# Mutating a minibinder against the helicase BlpT from *Streptococcus*

Target, helicase BlpT (possibly one domain of it): MDSIIIVQAKKLISEFHKSFARCQQSSPDYVRIQRNIREIQSTLERINKENNKSLIALEKFYQSTSLIIGLGAIKLDNETLDKWRSYDRFHFDNVKPKLKLYGPIVV

Starting binder, 80 residues: DEDDEDEEVSLSELVTNQLALAAAIFEAEAKELSSRAEKRELAEEMIEKFRDEVRRYPFSPEQVEAIISEFERRVEKILQ

Every structure and outcome below is computed by a structure prediction model; none has been tested in an experiment.

## N-terminal loop and the loop before helix 3

For the mutant carrying D6E and L11K, predicted binding to the target is far lower. In the starting design, D6 sits in the N-terminal loop and barely reaches the target's N52. L11, at the start of helix 1, lies against the target's L101, Y102 and G103, and its backbone hydrogen-bonds with that of Y102. With both mutations in, the model no longer places the binder reliably, so there are no new contacts to read. They can't tell us which change does the damage. The baseline stays as it was.

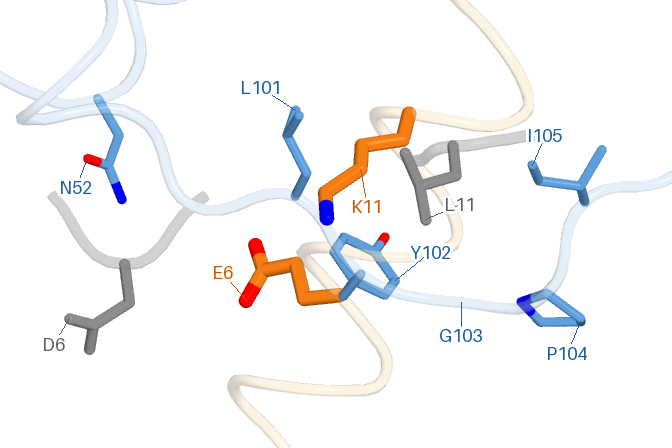
Close-up of D6E and L11K laid onto the earlier design's pose, with old side chains gray, new ones orange and the target's N52, L101, Y102, G103, P104 and I105 blue. In every panel, a dashed line is a polar contact in that particular model; the text counts only contacts that most of the models share.

Grafting Y57M and F59Y onto the baseline improves its predicted grip on the target. Both residues sit in the loop between helices 2 and 3. Y57 packs against the target's Q63, and M57 still does. F59 packs against I105, while Y59 only grazes Q63 and I105. Elsewhere, binder E29 gains a hydrogen bond to the backbone of the target's A73, and L21 gains contact with I68. The direct contacts at 57 and 59 don't explain the gain, and the two mutations can't be separated. Both join the baseline.

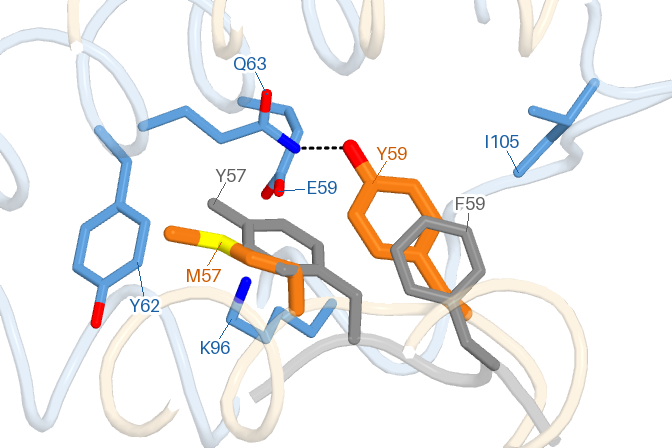
Close-up of Y57M and F59Y, with the target's E59, Y62, Q63, K96 and I105.

## Helix 1 and the N-terminal loop

Next mutant: E5D plus L14V. Predicted verdict: strongly destabilizing for binding. E5, in the N-terminal loop, forms a salt bridge with the target's K49; D5 has no steady contact. On helix 1, L14 packs against the target's K60 and L101, but V14 keeps only K60. Both new side chains are shorter than the old ones, which probably explains the lost reach, though the pair can't be split. Neither mutation is kept.

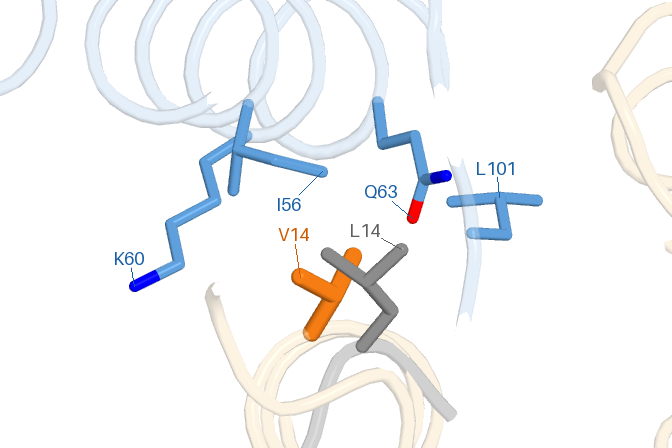
Close-up of L14V, with the target's I56, K60, Q63 and L101.

Once V9F and L21E are introduced, the binder becomes a much weaker one, according to the model. V9 is a loop residue packed on the target's I56, and F9 still packs there. L21, on helix 1, covers R32, S64, L67 and I68 of the target, whereas E21 barely touches S64. Binder E13 also loses its salt bridge with K60. A likely reason is that a charged glutamate is a poor partner for nonpolar L67 and I68, although V9F may contribute. The baseline is unchanged.

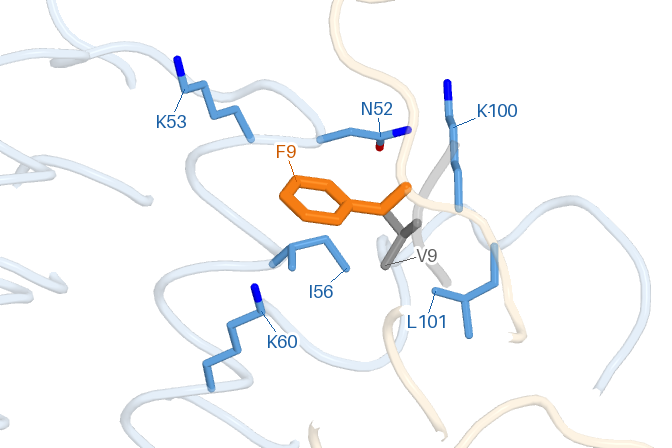
Close-up of V9F, with the target's N52, K53, I56, K60, K100 and L101.

Predicted affinity for the Q18P and E70A mutant goes down. Q18 is on helix 1 and packs on the target's Q63; P18 keeps that contact and adds L67. E70, on helix 3, packs on V107, which A70 barely touches. Binder E29 also loses its hydrogen bond to the backbone of A73. Proline tends to disturb helices, so Q18P may be the costlier change, but this pair alone can't show it. Both mutations are dropped.

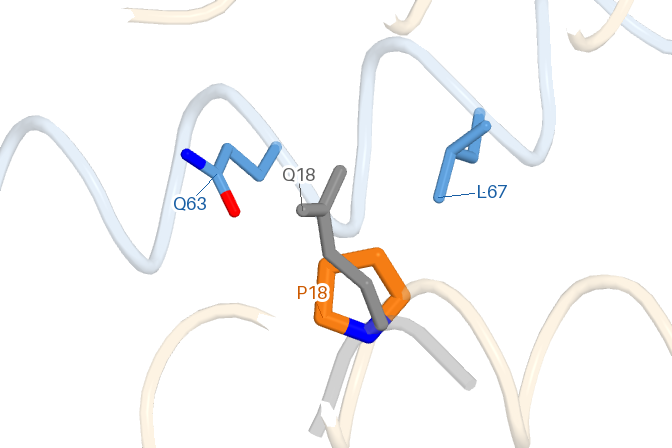
Close-up of Q18P, with the target's Q63 and L67.

Predicted binding to the target after V9E and S12R: reduced, tentatively. V9 packs on the target's I56, while S12, at the start of helix 1, hydrogen-bonds through its side chain to the backbone of V106. Neither E9 nor R12 holds a steady contact. L11 nearby also loses its contacts with Y102. Swapping a nonpolar valine for a charged glutamate beside I56 is a plausible part of the problem, with S12R as a possible accomplice. The baseline stands.

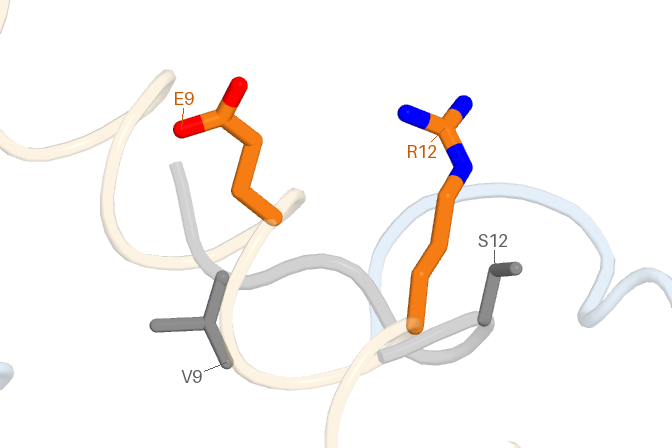
Close-up of V9E and S12R, with the old binder laid onto the new pose and no target residue close enough to be drawn.

## Helix 2 and the middle of helix 1

For K49L with R73I, predicted binding is lower. K49 is on helix 2 and packs on the target's L71, as does L49. R73, on helix 3, has no steady target contact before or after. The visible losses are elsewhere: binder E29 gives up its hydrogen bond to the backbone of A73, and F50 no longer packs on L71. Nothing at the two mutated positions accounts for the drop directly. The baseline keeps K49 and R73.

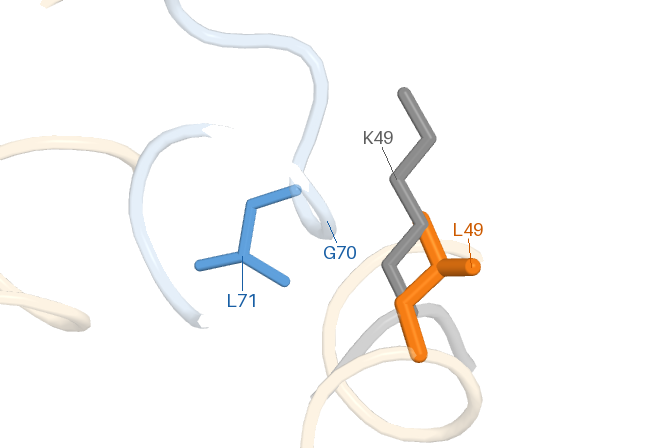
Close-up of K49L, with the target's G70 and L71.

Grafting E29D and R56F onto the baseline loosens its predicted grip on the target severely. E29, on helix 1, packs on the target's A73 and hydrogen-bonds to its backbone, despite sitting near the like-charged D29. The shorter D29 of the binder barely touches L71 and A73. On helix 2, R56 hydrogen-bonds to Y62 and forms a salt bridge with D88. F56 has neither, keeping only a backbone hydrogen bond to K96. Phenylalanine has no charge to pair with D88, a likely part of the loss, but E29D may share the blame. Neither change is kept.

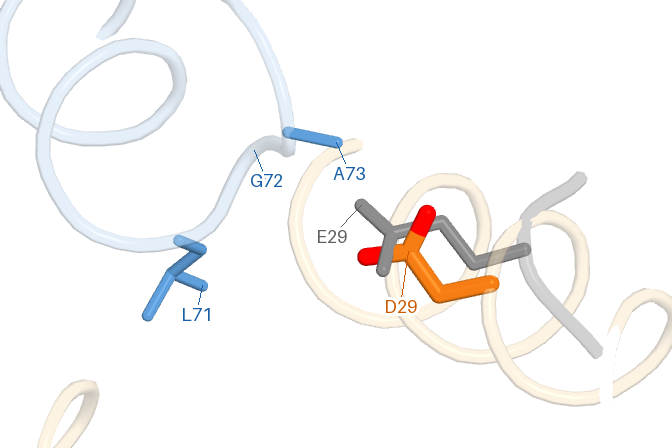
Close-up of E29D, with the target's L71, G72 and A73.

Next mutant: V9E plus I25A. Predicted verdict: strongly destabilizing for binding. As with the earlier V9E mutant, E9 loses V9's packing on the target's I56. I25, on helix 1, packs on I68 and L71, and A25 barely touches L71. The losses spread, with L21 no longer packing on I68. Alanine is much smaller than isoleucine and probably leaves this nonpolar patch poorly covered, but the two mutations arrive together. The baseline keeps V9 and I25.

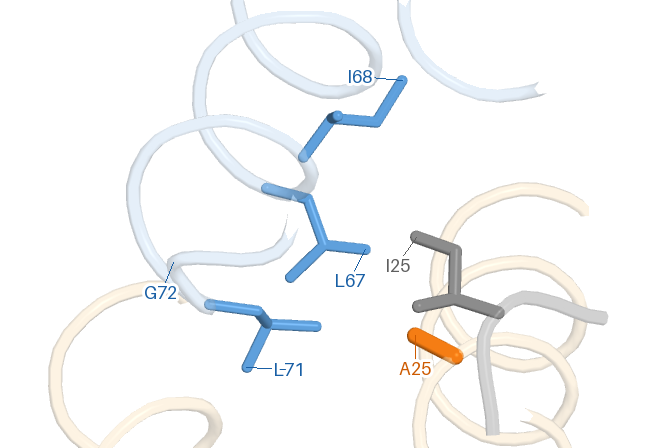
Close-up of I25A, with the target's L67, I68, L71 and G72.

Once Q18A and M46L are introduced, the binder becomes a tighter one, as modelled. A18 mostly gives up the packing that Q18 has on the target's Q63, barely touching Q63 and L67. On helix 2, M46 packs on L71 and so does L46. Elsewhere, R56 gains a hydrogen bond from its backbone to K96, and M57 now packs on L67. The contacts at 18 and 46 don't explain the improvement, and neither mutation can claim it alone. Both are carried forward.

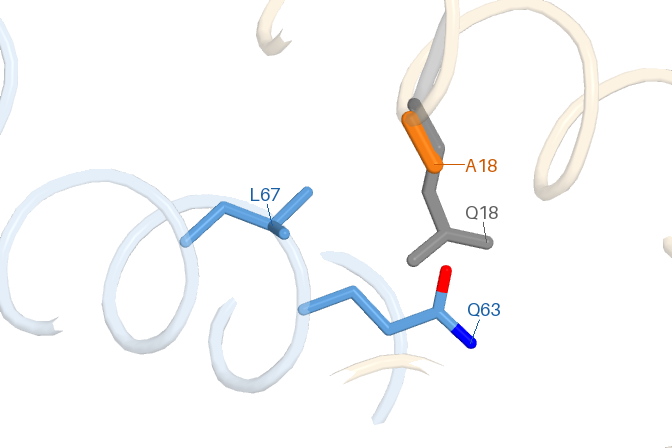
Close-up of Q18A, with the target's Q63 and L67.

Predicted affinity for the I25R and E53M mutant goes down. I25 packs on the target's I68 and L71; R25 forms a salt bridge with D29 and packs on L71 and G72, but loses I68. On helix 2, E53 hydrogen-bonds to S66 and packs on L67, while M53 trades the hydrogen bond for packing on L67, G70 and L71. L21 loses R32 and I68 as well. The new salt bridge apparently doesn't make up for the nonpolar contact lost around I68, though E53M can't be ruled out as a contributor. The baseline is unchanged.

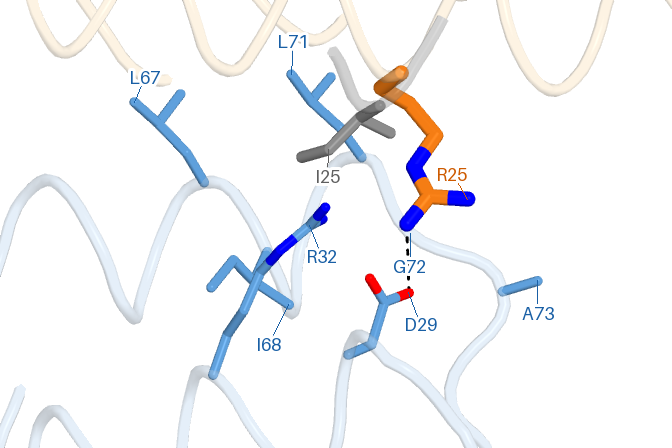
Close-up of I25R, with the target's D29, R32, L67, I68, L71, G72 and A73.

## From the N-terminal loop to helix 2

Predicted binding to the target after D6K and E7D: unchanged, tentatively. Position 6 has no steady target contact with either side chain. E7, next to it in the loop, packs on the target's K53; D7 does too and adds a salt bridge with it. Since D7 keeps the negative charge beside a lysine, little may really change there. The baseline keeps D6 and E7.

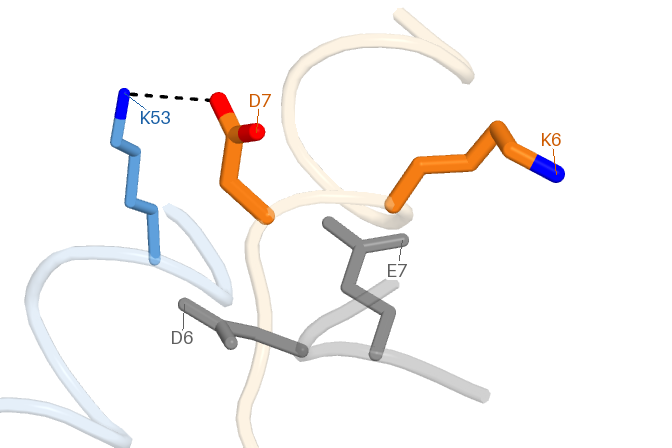
Close-up of E7D and D6K, with the old binder laid onto the new pose and the target's K53.

For S10W with R56Y, predicted binding is far lower. S10, in the N-terminal loop, has no steady target contact. R56 hydrogen-bonds to the target's Y62, forms a salt bridge with D88 and makes a backbone hydrogen bond to K96. The mutant has no pose reliable enough to read. Tyrosine can't replace arginine's charge opposite D88, which fits the earlier R56F result, but bulky W10 could also be to blame. Both mutations are dropped.

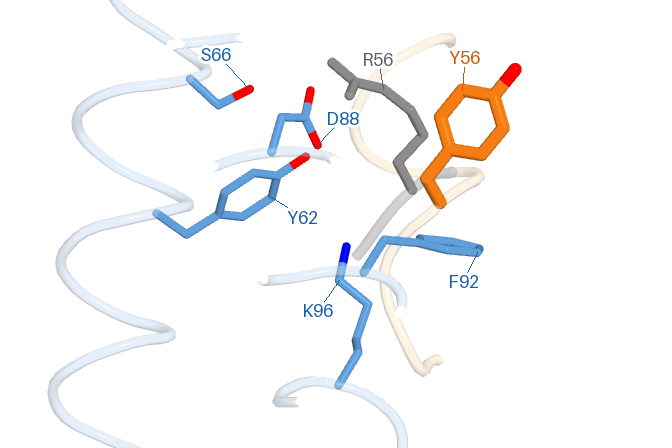
Close-up of R56Y laid onto the earlier design's pose, with the target's Y62, S66, D88, F92 and K96.

Grafting L11K and E53L onto the baseline improves its predicted grip on the target. L11 packs on the target's L101 and Y102; K11 keeps L101 and pairs its backbone with that of Y102. E53 has its hydrogen bond to S66 and packs on L67, while L53 packs on S66, L67, G70 and L71. Nonpolar leucine suits L67 and L71, so E53L plausibly helps, but L11K isn't isolated. K11 also appeared in the D6E mutant that lost its pose, and the contacts don't say why it fares differently here. Both mutations join the baseline.

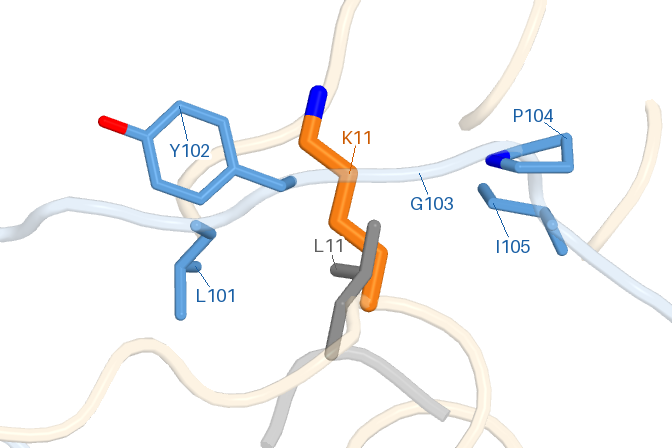
Close-up of L11K, with the target's L101, Y102, G103, P104 and I105.

Next mutant: A22M plus L53K. Predicted verdict: strongly destabilizing for binding. A22, on helix 1, barely touches the target's L71, and L53 has the broad packing just described. The mutant's pose is too uncertain to give contacts. Putting a charged lysine against L67 and L71 is a likely cost, but the larger M22 may also disrupt the fit. The baseline keeps A22 and L53.

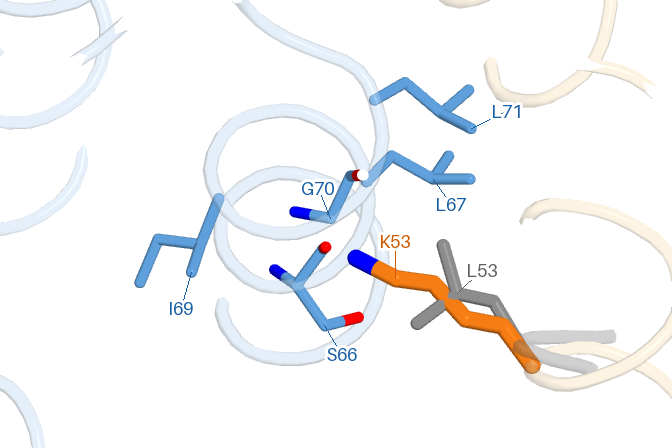
Close-up of L53K laid onto the earlier design's pose, with the target's S66, L67, I69, G70 and L71.

## N-terminal loop, helix 1 and helix 3

Once D6L and E70A are introduced, the binder becomes neither tighter nor weaker in the model. D6 barely touches the target's N52, and L6 has no steady contact. On helix 3, E70 and A70 both pack on V107. With so little contact altered, a flat result makes sense. It also hints that E70A was not the main problem beside Q18P, though the baseline has changed since. Neither mutation is carried forward.

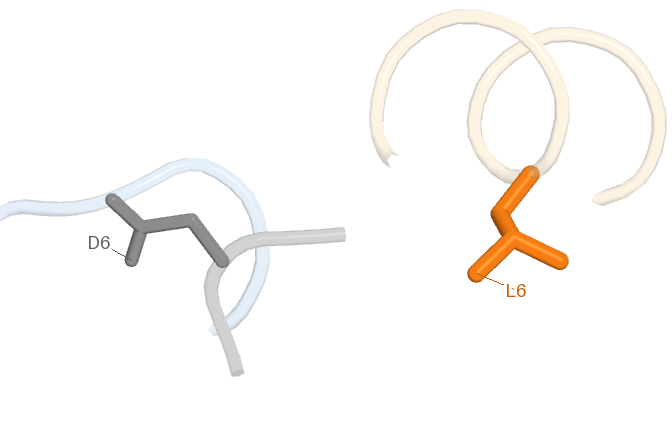
Close-up of D6L, with the old binder laid onto the new pose and no target residue close enough to be drawn.

Predicted affinity for the A24R and S60T mutant stays about the same. A24, on helix 1, has no steady target contact, and R24 comes near the like-charged R32. Position 60, in the loop before helix 3, touches nothing on the target either way. I25 gains A73 while E29 loses G72. Any repulsion at R32 seems too weak to shift the prediction. The baseline keeps A24 and S60.

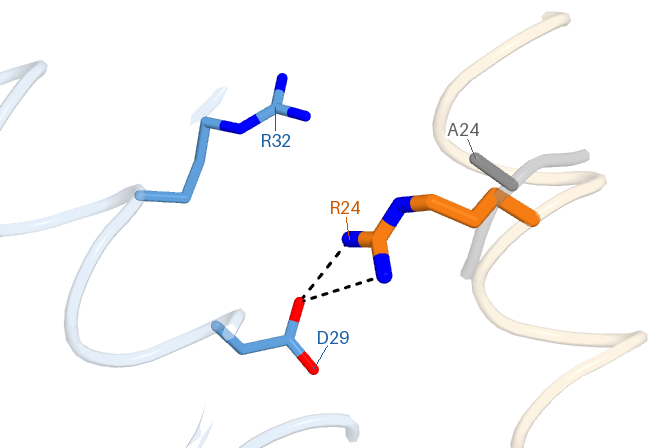
Close-up of A24R, with the target's D29 and R32.

Predicted binding to the target after E8V and E70Q: unchanged, tentatively. E8, in the N-terminal loop, packs on the target's Y102, and V8 does the same. E70 and Q70 both pack on V107. Nearby, E7 gains packing on K53 and V9 on K60, without a visible benefit. Charge at 8 and 70 seems to matter little here. The baseline keeps both glutamates.

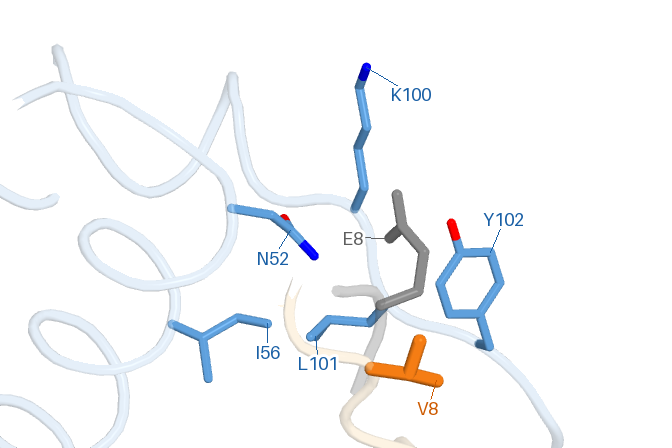
Close-up of E8V, with the target's N52, I56, K100, L101 and Y102.

The best design overall is therefore the baseline carrying L11K, Q18A, M46L, E53L, Y57M and F59Y. It is predicted to bind far better than the start, with a confidently modelled interface.

Final binder: DEDDEDEEVSKSELVTNALALAAAIFEAEAKELSSRAEKRELAEELIEKFRDLVRRMPYSPEQVEAIISEFERRVEKILQ

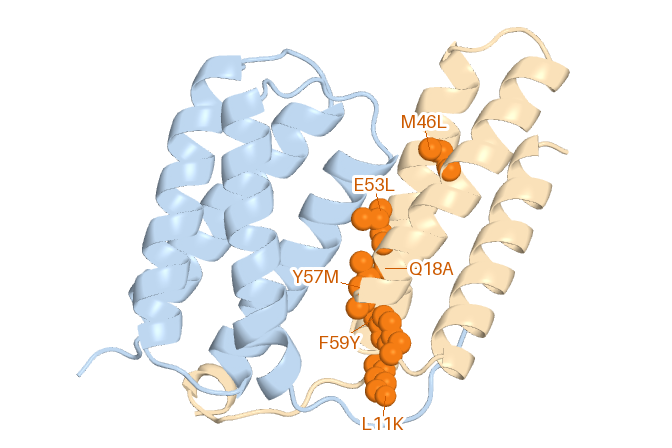
The whole final complex, with the target pale blue, the binder pale orange and the side chains that differ from the start shown as orange spheres.

## What this target wants from a binder

The predictions favor a nonpolar core against the target's L67, I68 and L71. Binder L21, I25, L46, F50 and L53 supply it. Charge at 21, 25 or 53 appears only in weakened mutants, as does the undersized I25A, though always with a second mutation. E53 was workable in earlier baselines, so leucine there looks like an upgrade rather than a necessity.

Position 56 favors arginine, which meets Y62 and D88; both aromatic replacements come with large predicted losses, again in pairs. E29 is best left at full length to reach the backbone of A73. Near the N-terminus, V9 wants to stay nonpolar against I56, and L14 seems to need its length to reach L101. Position 11 accepts lysine in the final design, but its earlier failure alongside D6E makes it dependent on context.

Alanine is a safer choice than proline at 18, and methionine at 57 with tyrosine at 59 works as a pair. Positions 7, 8, 24, 60 and 70 look tolerant of the neutral changes tried, as does 6 with lysine or leucine, so they offer little predicted gain. Above all, avoid placing charge on the nonpolar patch, or giving up the arginine that faces D88.